The binder covered a surface formed mainly by the β-strands of a DUF4783 domain-containing protein from a Saprospiraceae bacterium. Aromatic and aliphatic side chains lay across this face, with acidic and basic residues beside them and loops at its margin.

Target sequence: MKTLLLSFVVVTSLAVDQNMESIYQAMSSGQVDQLLAQMDDQIELHVLDHQTIYDKSLVRNHLQKFFQDHKPKSCQPIHKGANKSDETSFTIAKLTTEDGEYRVFFYFKQQGDKFLIQEMRIDQD

Starting sequence of the 65-residue minibinder: MTEFQKILAEFIKAYSEIVENNGGDEVDEKLDELFSYYYQIFRGFPSKEKKELLRLFDELERRRR

Computed backbone of the complex, before any changes:
Amino acid sequence: MKTLLLSFVVVTSLAVDQNMESIYQAMSSGQVDQLLAQMDDQIELHVLDHQTIYDKSLVRNHLQKFFQDHKPKSCQPIHKGANKSDETSFTIAKLTTEDGEYRVFFYFKQQGDKFLIQEMRIDQD
Amino acid sequence: MTEFQKILAEFIKAYSEIVENNGGDEVDEKLDELFSYYYQIFRGFPSKEKKELLRLFDELERRRR
């Protein structure tokens, strides 16, 4: 019942699901450091009509500014999926804030034994 | 046709083939796999075009469901 094969499959599937759940929680509460902890060093961040940010050291302030200007209330997934052959996955979620609704997109790729955010986008809904 | 439009047409063709040749829950999984694969390619395009792609994917899935 505690087979290595079952543990392997369950761990990888649970890790992807846990990453997405922790992302929805972080978005709904504006927890920027939780998002950063799951980001690849080569992150691409796009927020609304601003220029795309490729430098992870700049991401914290840009996300903090977004959450200050748009206080989050909830974040609910709309779509999520994965390609196991390419070890990629994505989620599209609806972020509800005090001033409106936004569509948030996360794209993940496996890096070693972790799934890390490669791209994050926040667009007006 | 721009390079974005060419790749988008390839994605739409593959999307249609999956819808036509599969049924039930297999379609959903295969379309999600297709999108995840193609998005790696689309990442190389400007932000405006990626926004257009994401809006199109949402519309395609809304029509199918």
């Amino acid at each position: 019942m505690k087979t290595l094969l079952l543990s392997f499959v369950v761990v990888t599937s649970l890790a992807v699901d846990q990453n997405m759940e922790s992302i929805y929680q972080a978005m709904s509460s504006g927890q920027v450091d939780q998002l950063l902890a799951q980001m690849d060093d080569q992150i691409e961040l796009h927020v609304l009509d601003h220029q795309t940010i490729y430098d992870k050291s700049l991401v914290r302030n840009h996300l903090q500014k977004f959450f200050q200007d748009h206080k989050p209330k909830s974040c609910q997934p709309i779509h999520k999926g994965a390609n196991k052959s390419d070890e990629t996955s994505f989620t599209i979620a609806k972020l509800t804030t005090e001033d409106g609704e936004y569509r948030v997109f996360f794209y993940f790729k496996q890096q070693g034994d972790k799934f890390l955010i490669q791209e994050m986008r926040i667009d007006q809904d | 046709m721009t390079e974005f439009q060419k790749i988008l047409a390839e994605f739409i063709k593959a999307y249609s083939e999956i819808v036509e040749n599969n049924g039930g829950d297999e379609v959903d999984e295969k379309l999600d796999e297709l999108f995840s694969y193609y998005y790696q390619i689309f990442r190389g395009f400007p932000s405006k075009e990626k926004k257009e792609l994401l809006r199109l994917f949402d519309e395609l899935e809304r029509r199918r469901r």

The starting design met this surface with its second and third helices. Binder Phe35, Tyr39, Leu54 and Phe57 lay against a patch made up of target Phe90, Ile92, Phe105 and Tyr107. Binder Arg43 and Lys50 formed salt bridges with target Glu44 and Glu119, while binder Asp58 paired with target Arg103.

All structures and binding effects described here were computed and, however plausible, remain unmeasured predictions. Each mutant carried one new mutation in the binder and was compared with the reference, meaning the best design up to that point.

The mutation p.Ser47Leu, in the third helix, gave a much lower predicted affinity than the starting design. Binder Ser47 had hydrogen-bonded to target His46 and Arg121, and its backbone had made a further bond to Arg121. With leucine, the binder could not be placed on the target with confidence. Leucine lacks a hydroxyl and needs more room, so it was probably a poor match for this polar site.

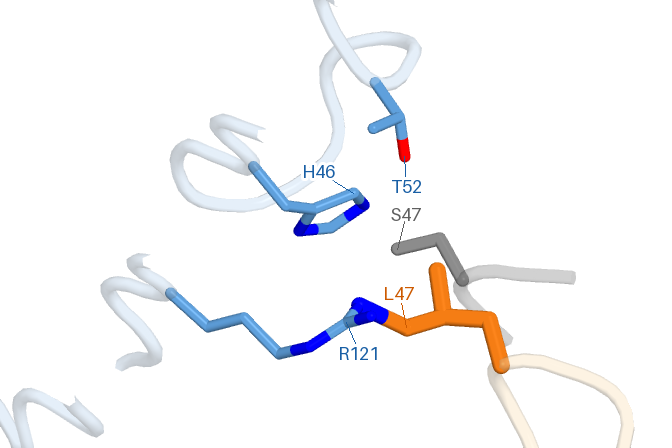
The p.Ser47Leu site with target His46, Thr52 and Arg121, showing the old side chain in gray, the new one in orange and target residues in blue. Here and below, any dashes link polar atoms that lie close in one sampled model; only those that persist from model to model count as bonds in the text.

Further along the same helix, p.Arg55Asp raised predicted affinity. The arginine had made no lasting contact with the target, whereas the aspartate formed a salt bridge with target Arg103. Reversing the charge plausibly gave that basic residue a second acidic partner alongside binder Asp58, and the gain came even though binder Lys51 now lay near the like charge of Arg103. This mutant became the reference.

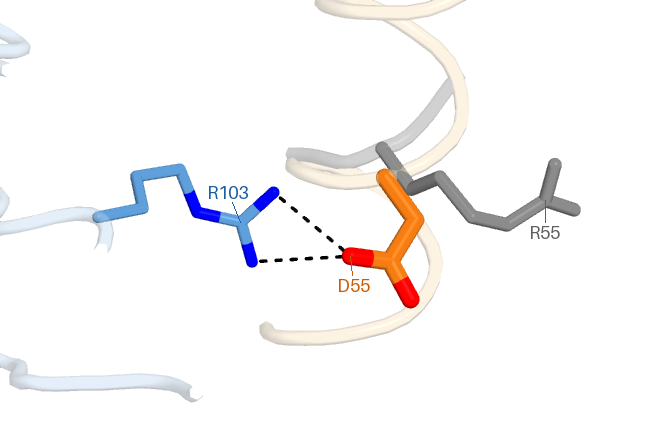
Binder p.Arg55Asp beside target Arg103.

In the second helix, p.Glu33Tyr lowered predicted affinity and was not retained. Binder Glu33 only grazed target Ala82 and Asn83 in the reference, and the tyrosine rested against Asn83. A ring laid against this small polar side chain seemed to offer too little in exchange for a charged, easily hydrated glutamate.

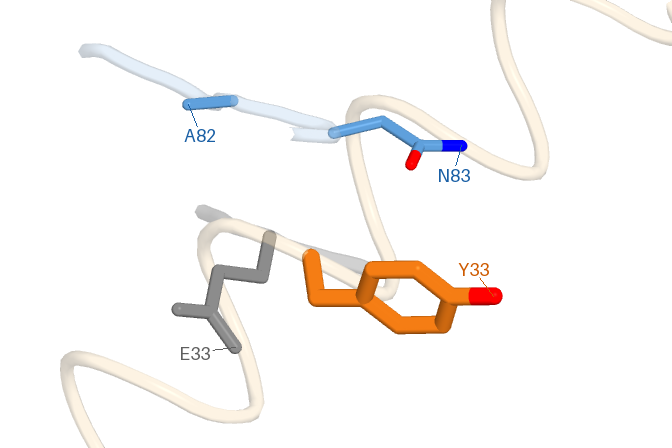
Binder p.Glu33Tyr with target Ala82 and Asn83.

Predicted affinity was also lower with p.Glu33His. The histidine likewise leaned on target Asn83, but neighbouring contacts shifted. Binder Asp32 gained a salt bridge to target Lys80, contact with Gly81 and a backbone hydrogen bond with Ala82, while leaving Phe90. Binder Phe35 lost target Phe105, and binder Ser36 lost its hydrogen bond to target Thr88. The helix may have traded contacts on the aromatic patch for less useful ones beside it.

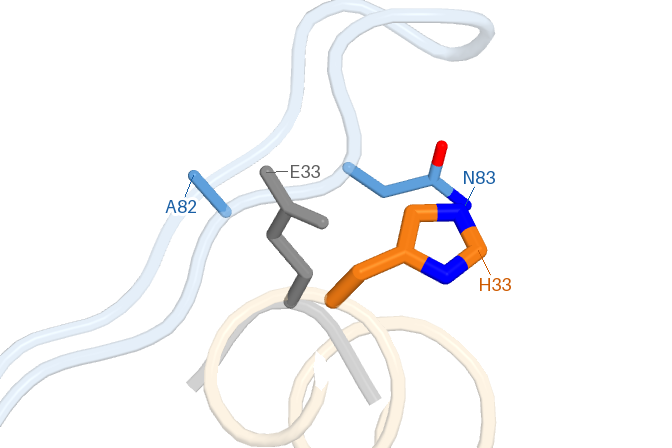
Binder p.Glu33His with target Ala82 and Asn83.

With p.Leu54Gln, predicted affinity fell far below that of the reference. Binder Leu54, in the third helix, had packed against target Phe105, and the mutant yielded no reliable bound arrangement. Glutamine is of similar size but ends in an amide that needs hydrogen-bonding partners, which suggested that the nonpolar character of the leucine was what suited this aromatic surface.

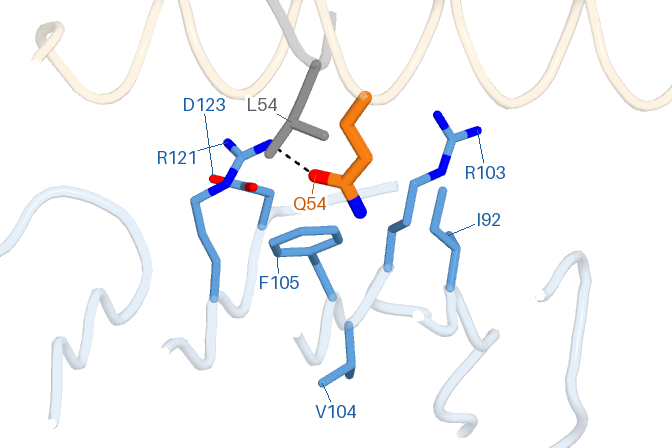
Binder p.Leu54Gln among target residues including Ile92, Arg103 and Phe105.

The p.Ser36Thr mutation left predicted affinity essentially unchanged. In the second helix, binder Ser36 had touched target Ala82 and Phe90 and hydrogen-bonded to Thr88. Threonine instead packed against target Ala82, Asn83, Thr88 and Ser89, and binder Asp32 picked up target Gly81. The wider packing may have just balanced the loss of the hydrogen bond and the Phe90 contact. The reference kept its serine.

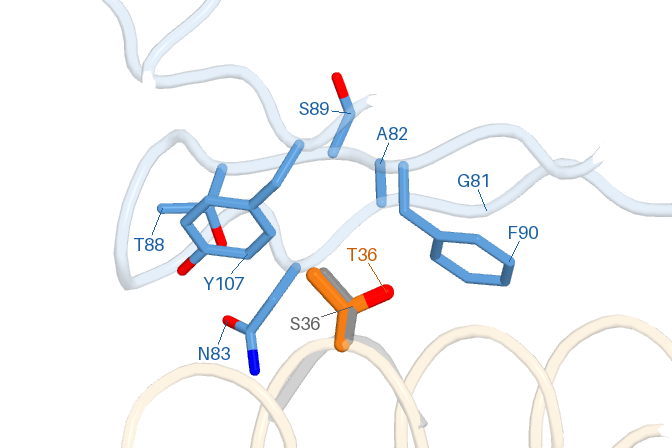
Binder p.Ser36Thr with target residues including Ala82, Asn83, Thr88 and Phe90.

One turn earlier, p.Asp32Glu made no appreciable difference to predicted affinity. The longer side chain kept the aspartate's contacts with target Lys80 and Phe90 and added Gly81. Elsewhere, binder Arg43 came to lie against target Gln118 and bonded to its backbone. The position appeared to accommodate either acid, and the mutation was not carried forward.

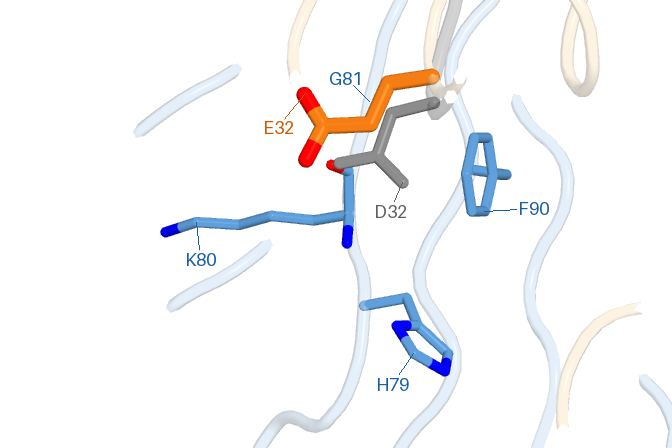
Binder p.Asp32Glu with target His79, Lys80, Gly81 and Phe90.

The p.Leu54Lys mutant had a much lower predicted affinity. As with glutamine, the packing of leucine against target Phe105 gave way to a complex that could not be modelled with confidence. Lysine has an aliphatic stem, but its charged tip would be costly to bury, particularly near target Arg103. Both mutants were consistent with a need for a hydrophobic side chain here.

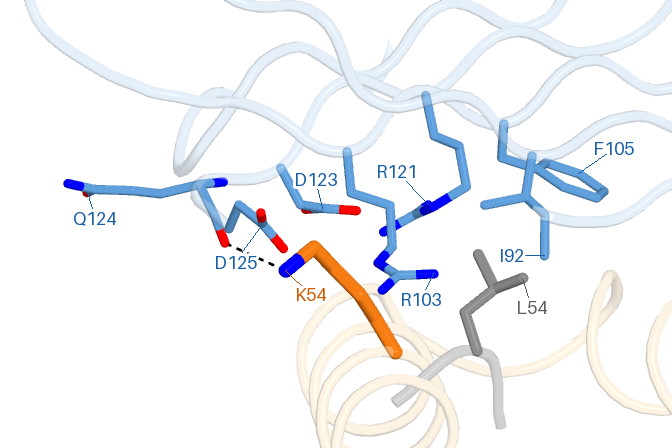
Binder p.Leu54Lys among target residues including Arg103, Phe105 and Asp123.

Introducing p.Phe57Ile into the third helix sharply lowered predicted affinity. The phenylalanine had spanned target His79 and Ile92, whereas isoleucine only brushed Ile92. The second helix was affected too: binder Asp32 exchanged target Lys80 and Phe90 for Gly81, and binder Phe35 lost target Phe105. Hydrophobicity alone was apparently insufficient, perhaps because a shorter, β-branched side chain could not reproduce the reach and flat face of the ring.

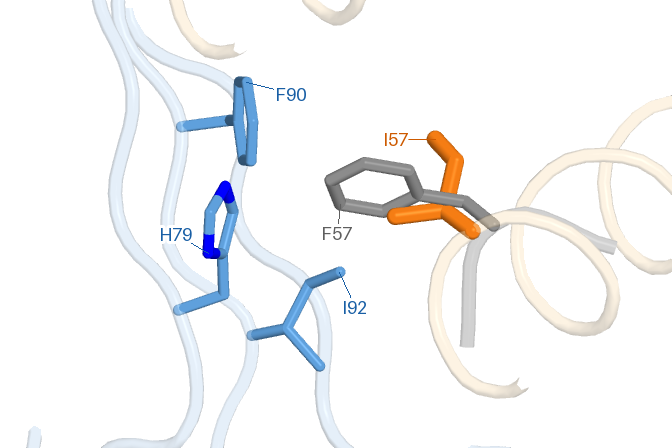
Binder p.Phe57Ile with target His79, Phe90 and Ile92.

For p.Asp55Gln, predicted affinity was lower. The salt bridge between binder Asp55 and target Arg103 disappeared, and the neutral glutamine found no stable partner. Binder Lys51 was no longer close to the positive charge of Arg103, but any relief did not make up the difference. The result supported the inference that the aspartate contributed an attraction of its own, beyond removing the original arginine.

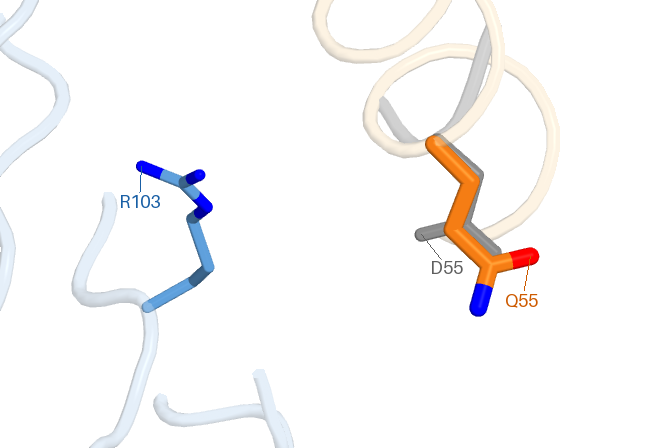
Binder p.Asp55Gln beside target Arg103.

Predicted affinity stayed about level after p.Lys50Arg, and the reference was unchanged. Like the lysine, this third-helix arginine bridged target Glu44 and Glu119 while lying near the like charge of Arg121. Binder Asp32 gained a hydrogen bond to target His79, binder Ser36 switched its bond from target Thr88 to the Asn83 backbone, and binder Asp58 approached the acidic target Asp125. Either basic side chain seemed able to serve the two glutamates.

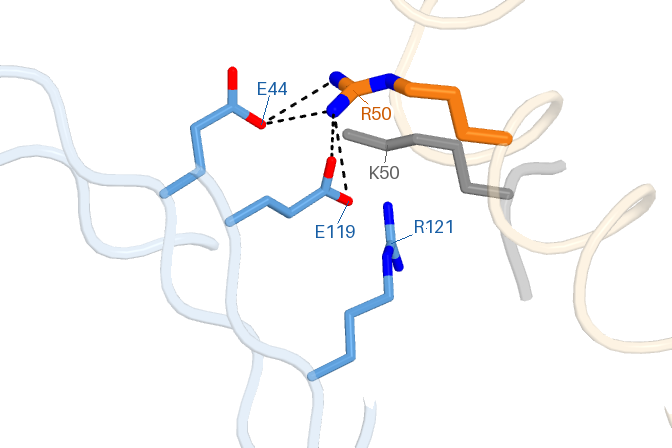
Binder p.Lys50Arg with target Glu44, Glu119 and Arg121.

The p.Asp55Glu mutation brought a much lower predicted affinity. Glutamate still formed the salt bridge with target Arg103, and the only other difference was that binder Lys51 no longer lay near that arginine, so the contacts did not explain the loss. The extra methylene may have imposed a less favourable geometry. In any case, negative charge alone did not account for the preference for aspartate.

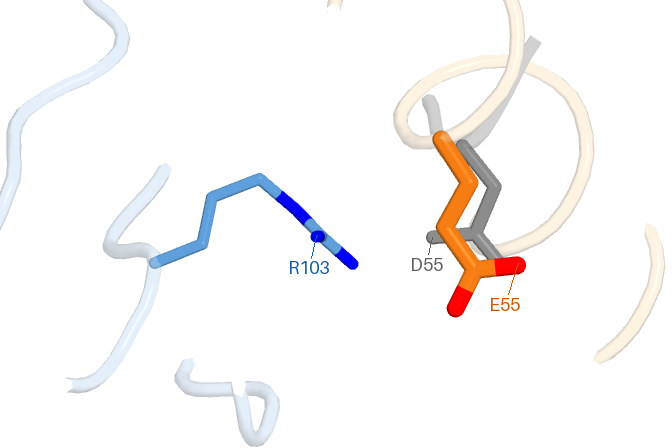
Binder p.Asp55Glu beside target Arg103.

Predicted affinity dropped steeply with p.Lys50Ala. Alanine could not supply the salt bridges that binder Lys50 had made to target Glu44 and Glu119, and the mutant had no well-defined position on the target. Since arginine had been tolerated, the likely requirement was a long, positively charged side chain able to reach this acidic pair.

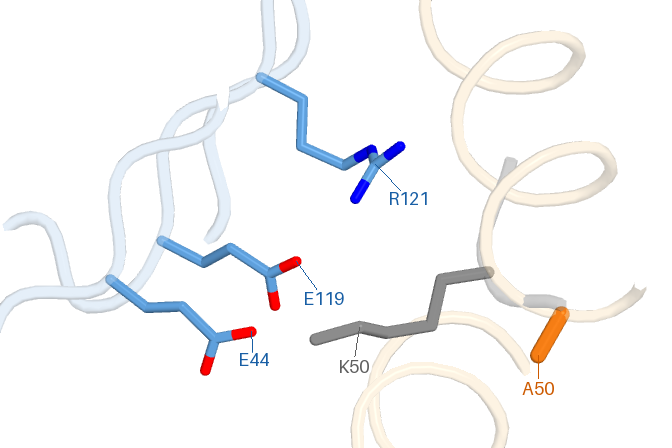
Binder p.Lys50Ala, superimposed on the reference pose, with target Glu44, Glu119 and Arg121.

The p.Glu33Trp mutant had a lower predicted affinity than the reference. Where glutamate had scarcely met target Ala82 and Asn83, tryptophan both packed against and hydrogen-bonded to Asn83, and binder Lys51 gained contact with target Arg121. These additions did not account for the decline. Tyrosine, histidine and tryptophan had each added a ring and removed a negative charge, and either change could have been responsible.

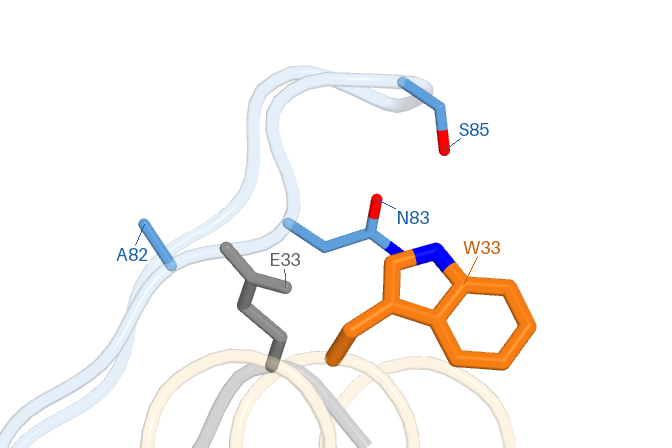
Binder p.Glu33Trp with target Ala82, Asn83 and Ser85.

In the second helix, p.Phe35Leu gave a higher predicted affinity and was adopted into the reference. Phenylalanine had contacted target Phe90 and Phe105, while leucine kept only Phe90. Binder Asp32 now packed against and hydrogen-bonded to target His79, and binder Lys51 moved away from the like charge of target Arg103. However, binder Ser36 lost its bond to target Thr88, and binder Phe57 lost target Ile92. The smaller side chain may have let the helices settle more comfortably, although the contacts offered no clear explanation.

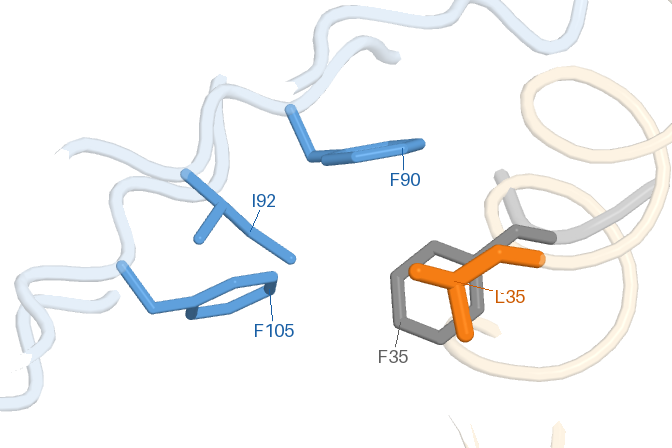
Binder p.Phe35Leu with target Phe90, Ile92 and Phe105.

Against this new reference, p.Gln40Leu lowered predicted affinity by a large margin. Binder Gln40, in the second helix, had made only glancing contact with target Asp86 and Tyr107. Leucine pressed against the loop residue Asp86, while packing was lost between binder Asp32 and target His79 and between binder Lys50 and target Glu119. A nonpolar group beside a carboxylate can displace water without replacing its hydrogen bonds, which may explain why a lightly engaged position proved so sensitive.

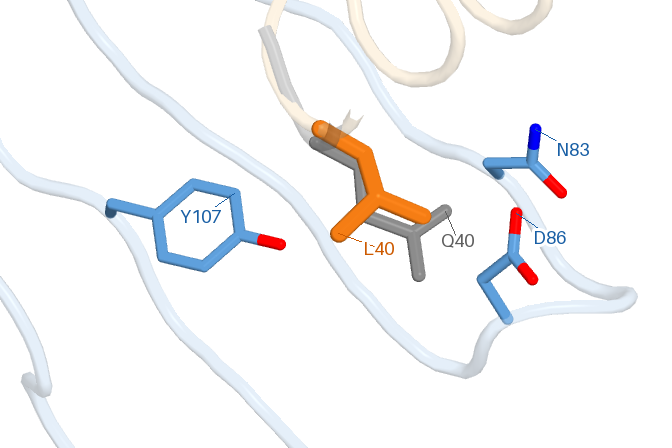
Binder p.Gln40Leu with target Asn83, Asp86 and Tyr107.

A lower predicted affinity followed p.Leu35Tyr, so leucine was kept. Tyrosine still packed on target Phe90, but binder Asp32 left target His79 for a salt bridge with Lys80 and a backbone hydrogen bond with Ala82. Binder Ser36 gained target Gly81, and binder Lys50 lost its packing against target Glu119. Leucine had now outperformed both aromatic residues, suggesting that a ring here was too bulky for the best fit of the helix.

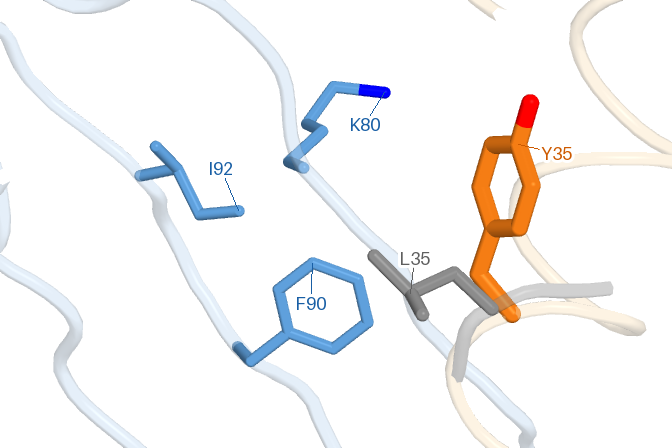
Binder p.Leu35Tyr with target Lys80, Phe90 and Ile92.

Predicted affinity was higher with p.Ser36Leu, and this mutant became the reference. The serine had touched target Ala82 and Phe90 and, in this background, bonded to the Asn83 backbone. Leucine gave up that bond but packed against target Ala82, Asn83, Ser89, Phe90 and Tyr107. Binder Gln40 also gained a hydrogen bond to target Thr88 and packing on Tyr107. Near target Arg121, binder Ser47 lost its backbone bond and binder Lys50 was no longer close to the like charge. Leucine probably filled space beside the two aromatic rings that serine and threonine were too short to occupy.

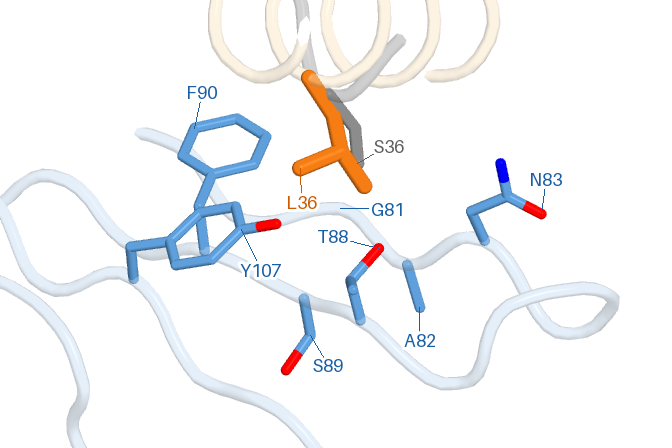
Binder p.Ser36Leu with target residues including Ala82, Asn83, Ser89, Phe90 and Tyr107.

The p.Ile41Lys mutation left predicted affinity about the same and was not retained. Although position 41 lay in the second helix, next to binder Gln40, neither isoleucine nor lysine made sustained contact with the target. A side chain outside the interface could apparently change from hydrophobic to charged with little consequence.

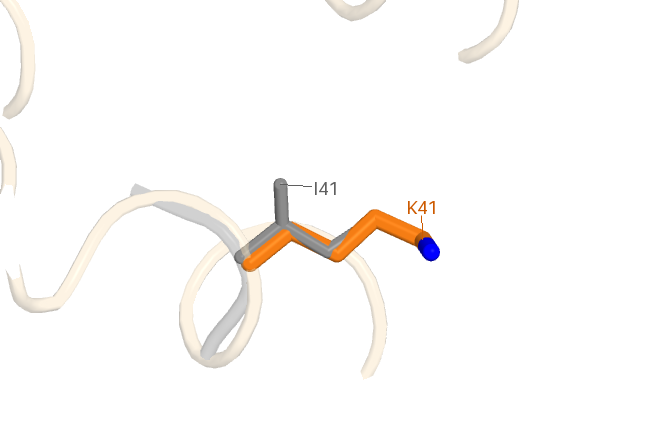
Binder p.Ile41Lys, with no target residue near enough to be drawn.

The best design overall therefore combined p.Arg55Asp, p.Phe35Leu and p.Ser36Leu. Its predicted affinity was much higher than that of the starting design, and its interface was modelled with confidence.

Final sequence: MTEFQKILAEFIKAYSEIVENNGGDEVDEKLDELLLYYYQIFRGFPSKEKKELLDLFDELERRRR

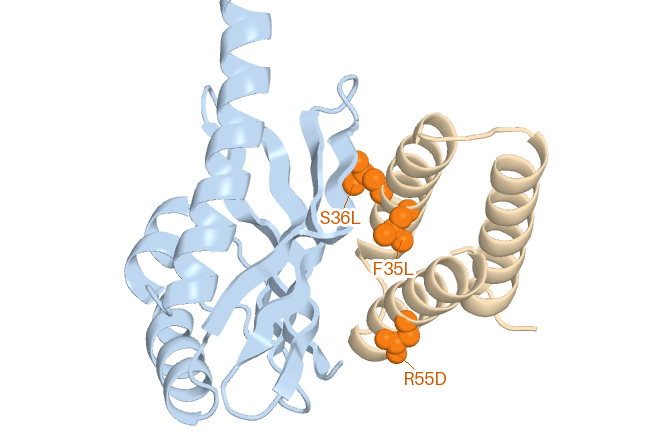
The whole final complex, with the target in pale blue, the binder in pale orange and the side chains that differ from the start as orange spheres.

Taken together, the predictions favoured nonpolar side chains of well-matched size over the target's aromatic patch. Binder Leu35 lay on target Phe90, binder Leu36 reached both Phe90 and Tyr107, and binder Leu54 covered target Phe105. At binder position 57, a phenylalanine against target His79 was strongly preferred to isoleucine.

Around this patch, they favoured specific polar partners. The target's Glu44 and Glu119 called for lysine or arginine at binder position 50, and were also engaged by binder Arg43 and, for Glu119, binder Tyr39, neither of which was varied. Target Arg103 was best served by aspartate at binder position 55, alongside the untested Asp58. Binder Ser47 suited target His46 and Arg121, binder Gln40 suited target Asp86 and Thr88, and either acid was accepted at binder position 32.

The binder changes that the predictions argued against were leucine at the polar positions 40 and 47, polar or charged residues at 54, loss of the long basic side chain at 50, aromatic rings at 33 and 35, and even the conservative step from aspartate to glutamate at 55. Added contacts were no guarantee of higher predicted affinity, which appeared to depend on each side chain matching the size and polarity of the surface beneath it.